The target is a rhodanese domain-containing protein from Dipodascaceae.

Target sequence: MASPEIVNWIQSTPEPSVKPSEKDYLEPSAVAELIRRSPKDIAIIDLRKNDFVGGKIKGAFNIPAQSIYHSVDDLYDLFDKAEKKEIIVHCVSSRDRATRTWGWLTDYKNSKGSGPEIFILKGGFNAFKAADGTNDLIDN

Starting minibinder: DEDEEEEEEEEIEQVLKFAIFVVIQMRKEGYSEDFRKEGRKLMDEFFDKYKKNKGKDSKDDFEEFVEKLAELVKKYKKKNQ

Computed backbone of the complex, before any changes:
């Protein structure tokens, strides 16, 4: 059961008009490869707030989902201006917070017609931390 | 050369952390749409200069960005009082 805070957040923000399909997810290994070979091309957004524990992915920006809705357009444009090619969002498991944020970012991208691609880290921080060969990409 | 790339990446990451903080705080504190648009222009100016100069003088450009943003905050704080 989602926490009361997450439930309130879902109820207080609009539903995005698009939902992710399987092609919008990246496996932990694909994200790790991007960090190792093309870190300047990606922006990783860690949406955790009270559950922001146990480390973070190297280079990720922690922007709690509860803070992000009103700023998604400005954040998308900021990363576009910084020449990021891919925006990768995640929370602890990438179920509710990541999919809603992905939808808002994608709605904005569709409205402007171009800019960074948006992806979800499949399985979130938990899956990334559990994947083979990712220990050196987690900052504690 | 690889050391220079790492330093440049760290500078951009630091600038992005600051810019993200500003973007989020502007919405949390209820700053006007005009303030948001002016702040956005300052961010765009910084990144445009950064790209044109290939990171040369980025410390001075970032300091100028921070100073201009501080003045913008003062301007809109007076309007809200």
């Amino acid at each position: 059961m989602a926490s009361p805070e997450i439930v309130n957040w879902i109820q207080s923000t609009p539903e995005p008009s698009v939902k992710p399909s399987e092609k919008d997810y990246l496996e932990p290994s694909a994200v790790a490869e991007l960090i190792r070979r093309s870190p300047k091309d990606i922006a990783i957004i860690d949406l955790r707030k009270n559950d922001f524990v146990g480390g973070k992915i190297k280079g990720a920006f922690n922007i709690p989902a509860q803070s992000i809705y009103h700023s998604v357009d400005d954040l998308y444009d900021l990363f576009d201006k910084a020449e990021k090619k891919e925006i990768i969002v995640h929370c602890v498991s990438s179920r509710d917070r990541a999919t809603r944020t992905w939808g808002w970012l994608t709605d904005y991208k569709n409205s402007k017609g171009s800019g960074p691609e948006i992806f979800i880290l499949k399985g979130g921080f938990n899956a990334f931390k559990a994947a083979d060969g990712t220990n050196d990409l987690i900052d504690n | 050369d690889e050391d220079e790339e790492e330093e440049e990446e760290e500078e951009i990451e630091q600038v992005l952390k600051f810019a993200i903080f500003v973007v989020i705080q502007m919405r949390k504190e209820g700053y006007s749409e005009d303030f948001r648009k002016e702040g956005r222009k300052l961010m765009d100016e910084f990144f445009d200069k950064y790209k044109k100069n290939k990171g040369k003088d980025s410390k001075d450009d970032f300091e100028e960005f921070v100073e201009k943003l501080a003045e913008l905050v003062k301007k809109y704080k007076k309007k809200n009082q």

Every structure and binding outcome below comes from prediction rather than experiment.

## Mutant 1: I20L, I24M

With I20L and I24M in the binder's first helix, predicted binding is much weaker. L20 trades target I63 for L78, while M24 adds a contact with target L75. Binder V23 loses its hold on target S71, D74 and L75, suggesting that these equally greasy replacements have shapes that unsettle the helix's fit.

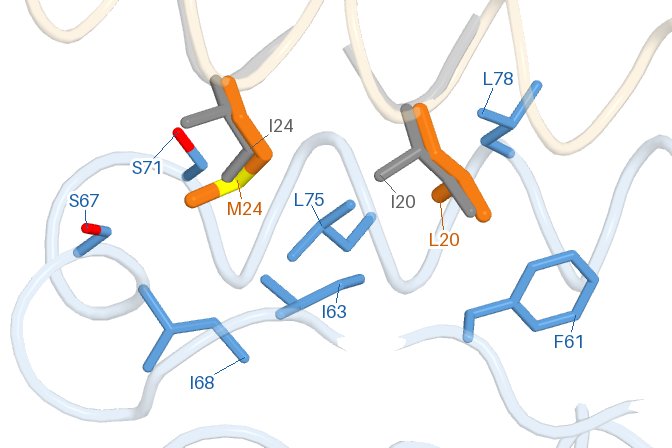
I20L and I24M near target F61, I63, L75 and L78, with old side chains gray, new ones orange and target residues blue. These views use one predicted model apiece and draw its polar contacts as dashes; the text follows the consensus of the predictions, so the two can differ.

## Mutant 2: L16F, R40G

L16F with R40G gives a large predicted loss. Binder L16 nestles among target F61, L78, F79 and A82, but the bulkier F16 leaves L78 and F79 and reaches K84. In the second helix, glycine removes the salt bridge from binder R40 to target D77. Either change could be costly.

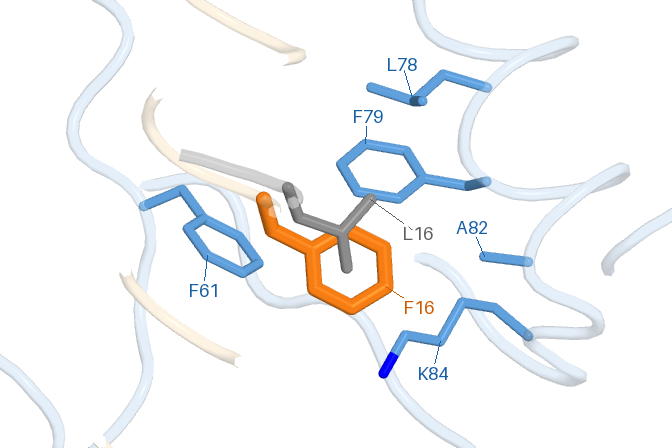
L16F with target F61, L78, F79, A82 and K84.

## Mutant 3: V23S, R27D

The V23S, R27D mutant is a far poorer predicted binder, and cannot be placed reliably on the target. Serine gives up the nonpolar surface that binder V23 lays against target D74 and L75. Aspartate replaces an arginine that hydrogen-bonds to the backbone of target H70, and may be repelled by D74.

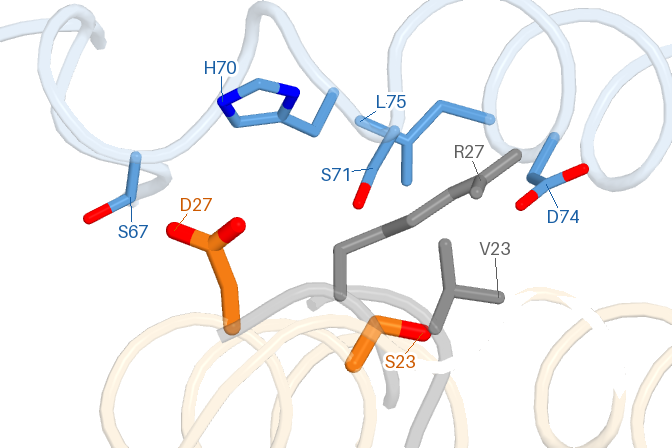
V23S and R27D with target H70, S71, D74 and L75.

## Mutant 4: R40K, F47W

Combining R40K and F47W underperforms in silico. Binder K40 forms salt bridges with target D74 and D77, and W47 keeps phenylalanine's partners, target L78, K81 and A82. Binder R36 no longer rests against D74, but the contacts offer no clear explanation.

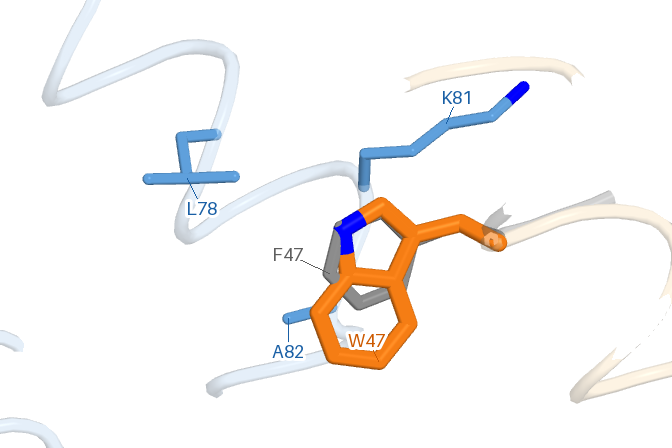
F47W with target L78, K81 and A82.

## Mutant 5: I20L, I24Y

A binder carrying I20L and I24Y is expected to be much weaker, and its position on the target is uncertain. Both original isoleucines touch target I63. Reshaping one and swapping the other for a large ring may crowd this surface.

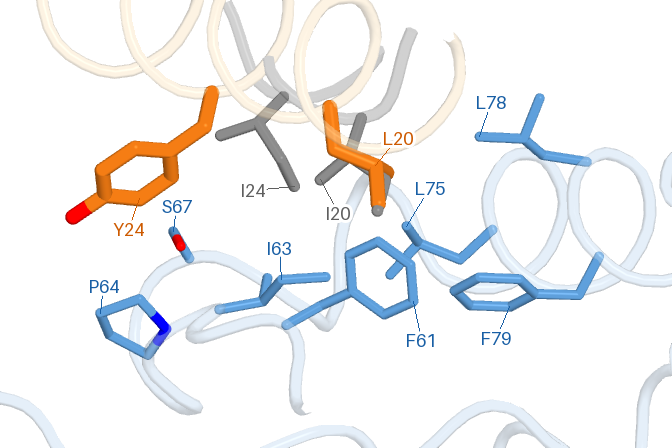
I20L and I24Y with target F61, I63, S67 and L75.

## Mutant 6: L16H, F47W

L16H plus F47W makes predicted binding far weaker, with no dependable model of the complex. Binder L16 and F47 share target L78 and A82, and polar histidine plausibly suits that greasy patch poorly. W47 still docked in mutant 4, which casts suspicion on H16 without isolating it.

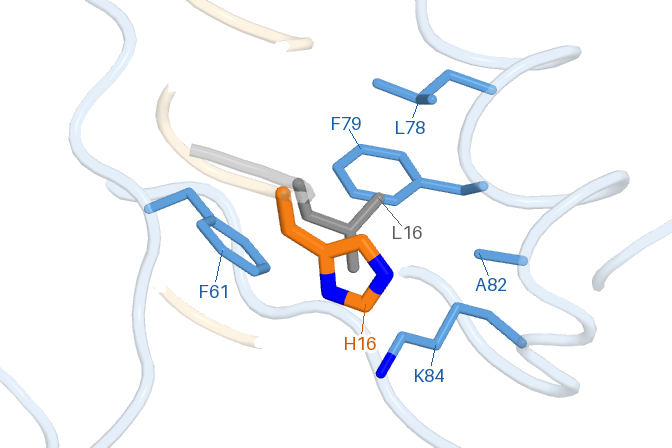
L16H with target F61, L78, F79 and A82.

## Mutant 7: E9Q, E13D, D48Y, K51R

Together, E9Q, E13D, D48Y and K51R bring a predicted loss. Binder Q9 meets target K40, and R51 hydrogen-bonds to the backbone of target K81. However, the shorter D13 only grazes target F61, and Y48 forfeits a salt bridge to K81, which binder D44 takes over. Binder L16 also leaves target F79, so the new edge contacts may not repay losses nearer the center.

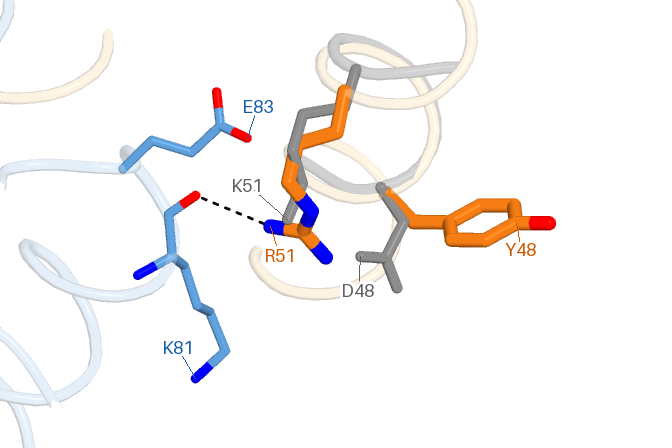
D48Y and K51R with target K81 and E83.

## Mutant 8: E11L, E13D, V23I, I24L

The mutant with E11L, E13D, V23I and I24L outperforms the starting design in silico. Binder I23 loses valine's backbone hydrogen bond to target S71, but keeps D74 and L75 and extends to L78. L24 retains target I63 without S67, D13 just brushes target F61, and L11 makes no lasting contact. Fuller hydrophobic packing at 23 is a plausible cause, though untested alone. All four changes carry forward in what is now the current lead.

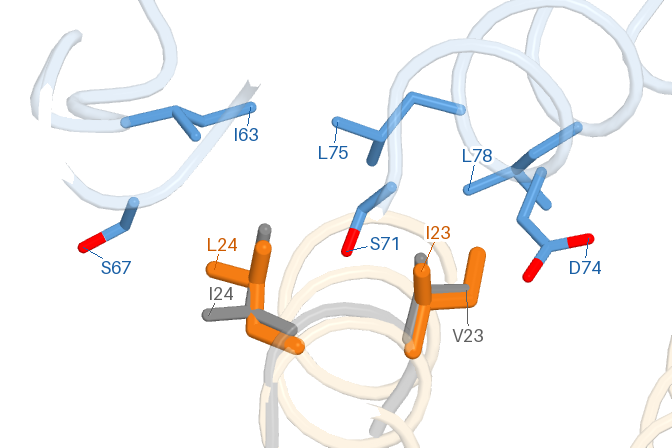
V23I and I24L with target I63, S67, D74, L75 and L78.

## Mutant 9: E6K, R40Y

Adding E6K and R40Y to the current lead yields a poorer predicted binder. Binder position 6 stays clear of the target. R40 pairs with target D74 and D77, whereas uncharged Y40 merely skims them, a likely cost that a new salt bridge from binder D44 to target K81 does not offset.

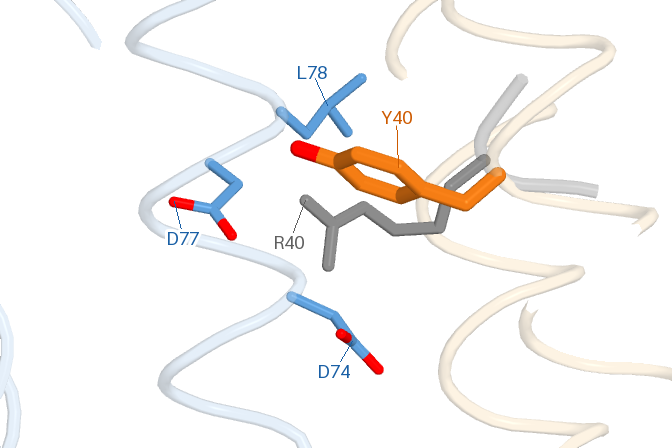
R40Y with target D74, D77 and L78.

## Mutant 10: K28Q, R40Y

For K28Q with R40Y, predicted binding is much weaker. Binder Y40 hydrogen-bonds to target D74, but arginine's salt bridges are gone. Neither residue at binder position 28 engages the target, and the contacts do not explain why this loss exceeds the previous one.

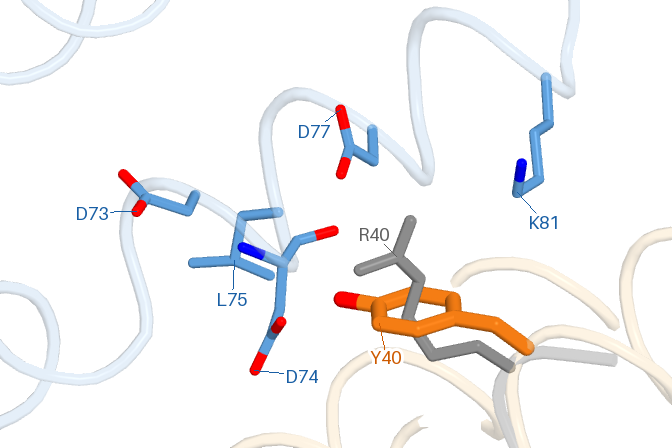
R40Y with target D73, D74 and D77.

## Mutant 11: I20V, R40Y, D44N, D48E

The set I20V, R40Y, D44N and D48E underperforms by a wide margin in silico. The smaller V20 no longer reaches target F79. Y40 leans on target D77 without a salt bridge, N44 stays beside target K81, and E48 loses aspartate's pairing with that lysine. Hydrophobic and charged contacts both thin out, and may share the blame.

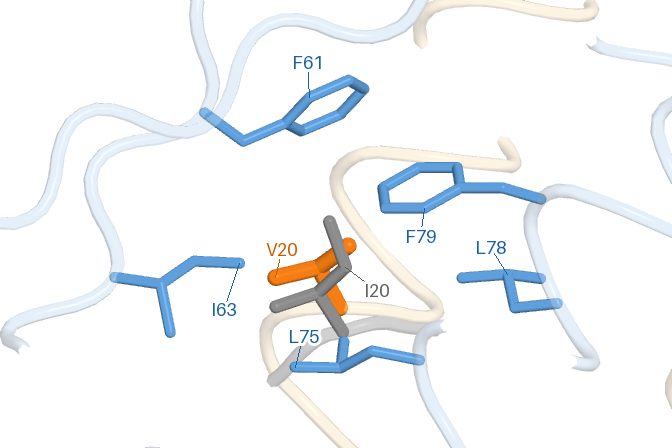
I20V with target F61, I63, L75 and F79.

## Mutant 12: L16I, I20T, D44E, K51L

With L16I, I20T, D44E and K51L, the design is expected to be a weaker binder. I16 exchanges target L78 for F79 and A82, while the small, polar T20 loses target F61 and F79. E44 still touches target K81, and L51 removes a positive charge near it. That relief may be outweighed by poorer filling of the hydrophobic patch.

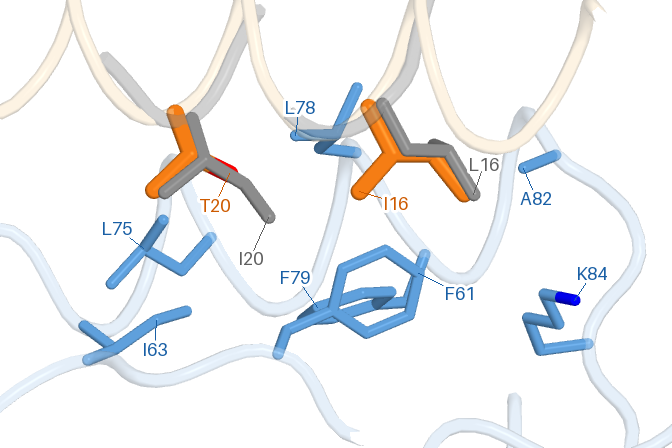
L16I and I20T with target F61, I63, L78 and F79.

## Mutant 13: E9Y, I23M, R40N, D48Q

E9Y, I23M, R40N and D48Q leave predicted binding about the same, so the current lead stays. Binder M23 keeps isoleucine's partners, and Y9 lies against target P39 and K40. N40 and Q48 give up salt bridges, but binder Y31 now hydrogen-bonds to target D74, and binder M43 and D44 engage target K81. These additions may compensate, suggesting that R40 is not indispensable.

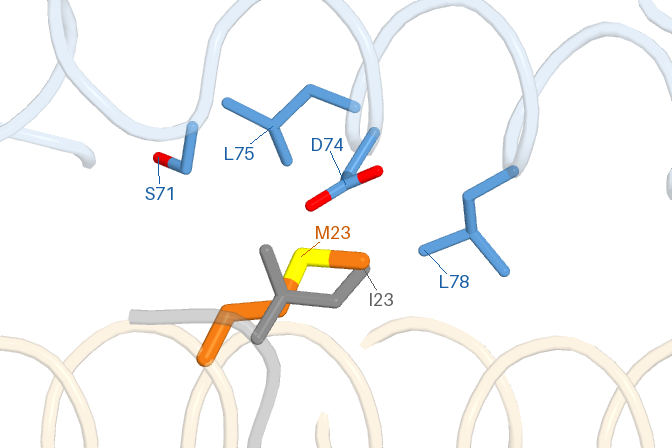
I23M with target D74, L75 and L78.

## Mutant 14: K17M, I20V, L24E, F47V

A large predicted loss follows K17M, I20V, L24E and F47V, and no trustworthy binding mode emerges. In the current lead, binder K17 and I20 touch target F61, L24 touches target I63, and F47 covers target L78 and A82. Shrinking two hydrophobic side chains and putting a charge on another may strip too much packing at once.

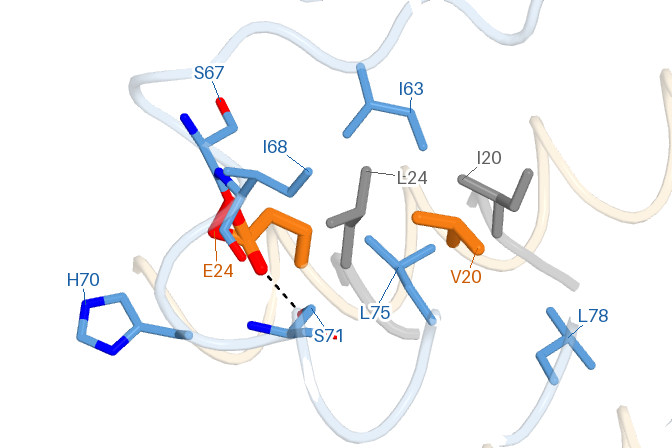
I20V and L24E with target I63, S67 and L75.

## Mutant 15: E8R, I23K, R36K, K51Y

The E8R, I23K, R36K, K51Y mutant is a much poorer predicted binder. K23 gains a salt bridge to target D74 but abandons L75 and L78. K36 switches its pairing to target D73, Y51 bonds to the backbone of target K81, and R8 makes no stable contact. Binder I20 and L24 lose hydrophobic contacts too, suggesting that a charge at 23 disrupts the surrounding packing.

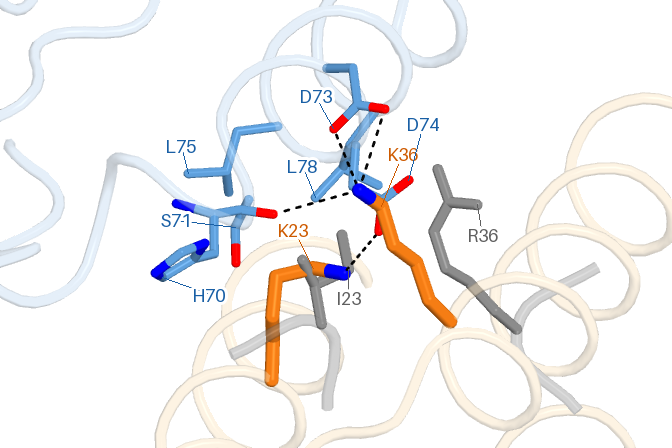
I23K and R36K with target D73, D74, L75 and L78.

## Mutant 16: E9Q, A19V, I20L, K51R

Predicted binding is far weaker with E9Q, A19V, I20L and K51R. Binder Q9 and V19 keep their partners, target K40 and L78, and R51 gains a salt bridge to target E83. But L20 moves off target L75 and F79 toward L78, and binder I23 also loses L75. Every I20L mutant so far fares badly, hinting that isoleucine's branching matters here.

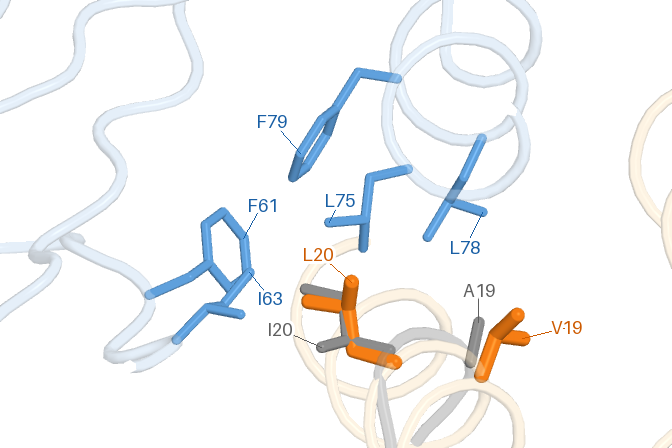
A19V and I20L with target F61, I63, L75, L78 and F79.

## Mutant 17: L24E, R27I

Pairing L24E with R27I gives a predicted gain. Binder E24 leaves target I63 and hydrogen-bonds to S67. I27 gives up arginine's bonds to target H70 and D74, resting against S67 and H70 instead. Binder Y31 settles against target S71 and hydrogen-bonds to D74, perhaps using space the arginine vacates, although binder I20 and I23 lose target L75. L24E also appeared in mutant 14, so its value may depend on the accompanying changes. Both changes join the current lead.

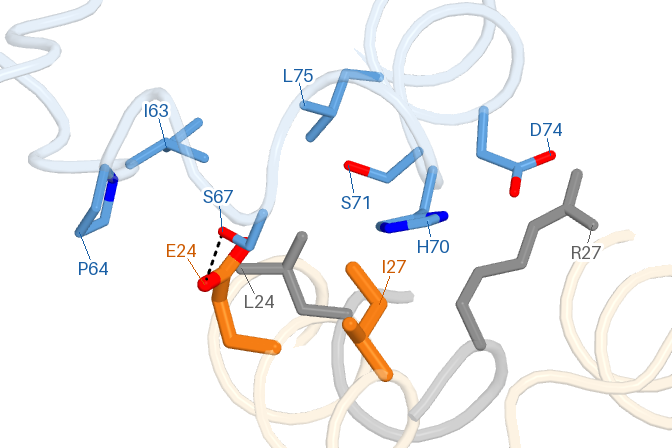
L24E and R27I with target S67, H70, S71 and D74.

## Mutant 18: E9V, L16Y, R40F, F47L

E9V, L16Y, R40F and F47L produce what is expected to be a far weaker binder, with no reliable placement. F40 cannot form arginine's salt bridges to target D74 and D77, and Y16 brings a bulky, polar-tipped ring to the patch around target F61. V9 and L47 also shorten side chains that touch the target, so no single cause stands out.

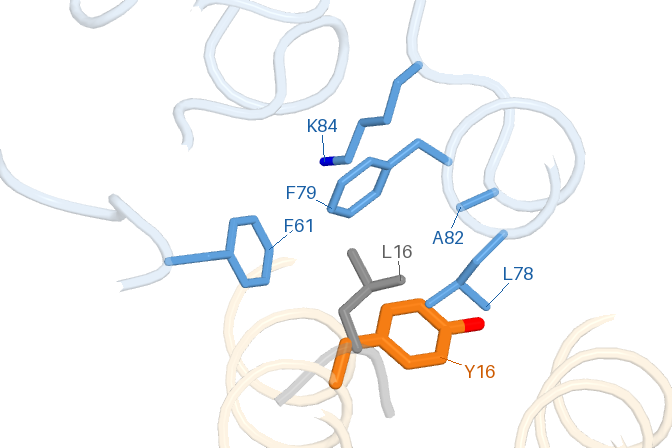
L16Y with target F61, L78, F79 and A82.

## Mutant 19: D1S, R40Y

D1S with R40Y underperforms the current lead in silico. Binder residue 1 stays out of the interface, while Y40 trades salt bridges for contact with target S71, D74 and L75. The binder shifts, gaining a salt bridge from its D13 to target K84, but parting its E24 from target S67 and its I27 from H70. R40Y is the likelier cause.

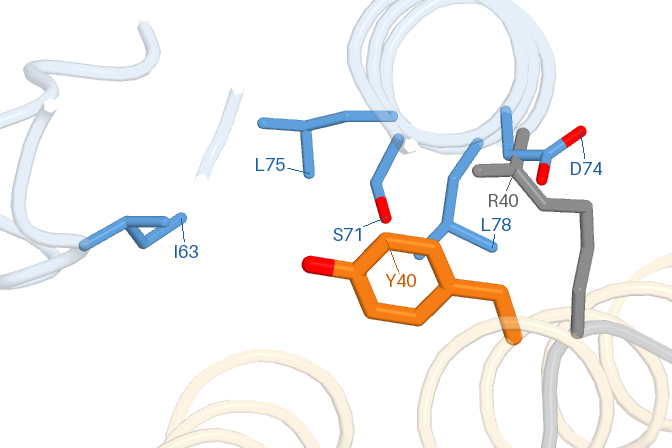
R40Y with target S71, D74 and L75, the old binder overlaid on the new pose.

## What the predictions favor

The best design is mutant 17, which carries E11L, E13D, V23I, I24E and R27I relative to the start. Its modelled interface is confident, and its predicted binding is far stronger.

Final sequence: DEDEEEEEEELIDQVLKFAIFVIEQMIKEGYSEDFRKEGRKLMDEFFDKYKKNKGKDSKDDFEEFVEKLAELVKKYKKKNQ

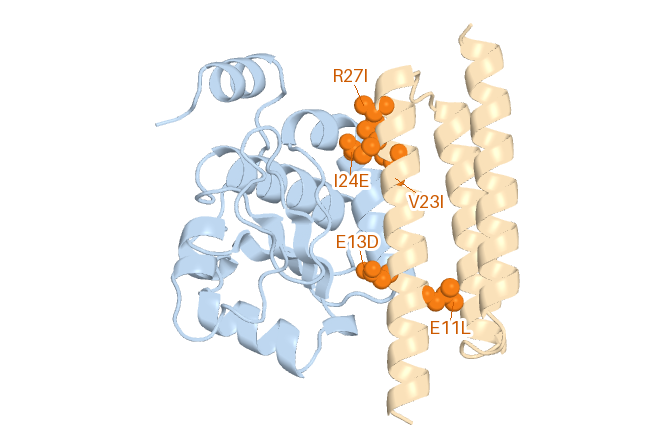
The final complex, with the target pale blue, the binder pale orange and side chains that differ from the start as orange spheres.

The predictions favor closely fitted hydrophobic side chains over target F61, I63, L78, F79 and A82: binder L16, A19, I20 and F47. Every mutant altering one of these is a predicted loss, though always alongside other changes. Position 23 suits isoleucine or methionine better than serine or lysine.

Around that center, the models favor binder E24 hydrogen-bonding to target S67, combined with I27 against H70 and Y31 bonding to D74. Complementary charges line the edge, with binder R36 and R40 facing target D74 and D77, and binder D44 facing target K81.

They disfavor rings at binder position 16, leucine or smaller residues at 20, and aromatics at 40. Extra salt bridges at the edge do not appear to make up for disturbed packing at the center.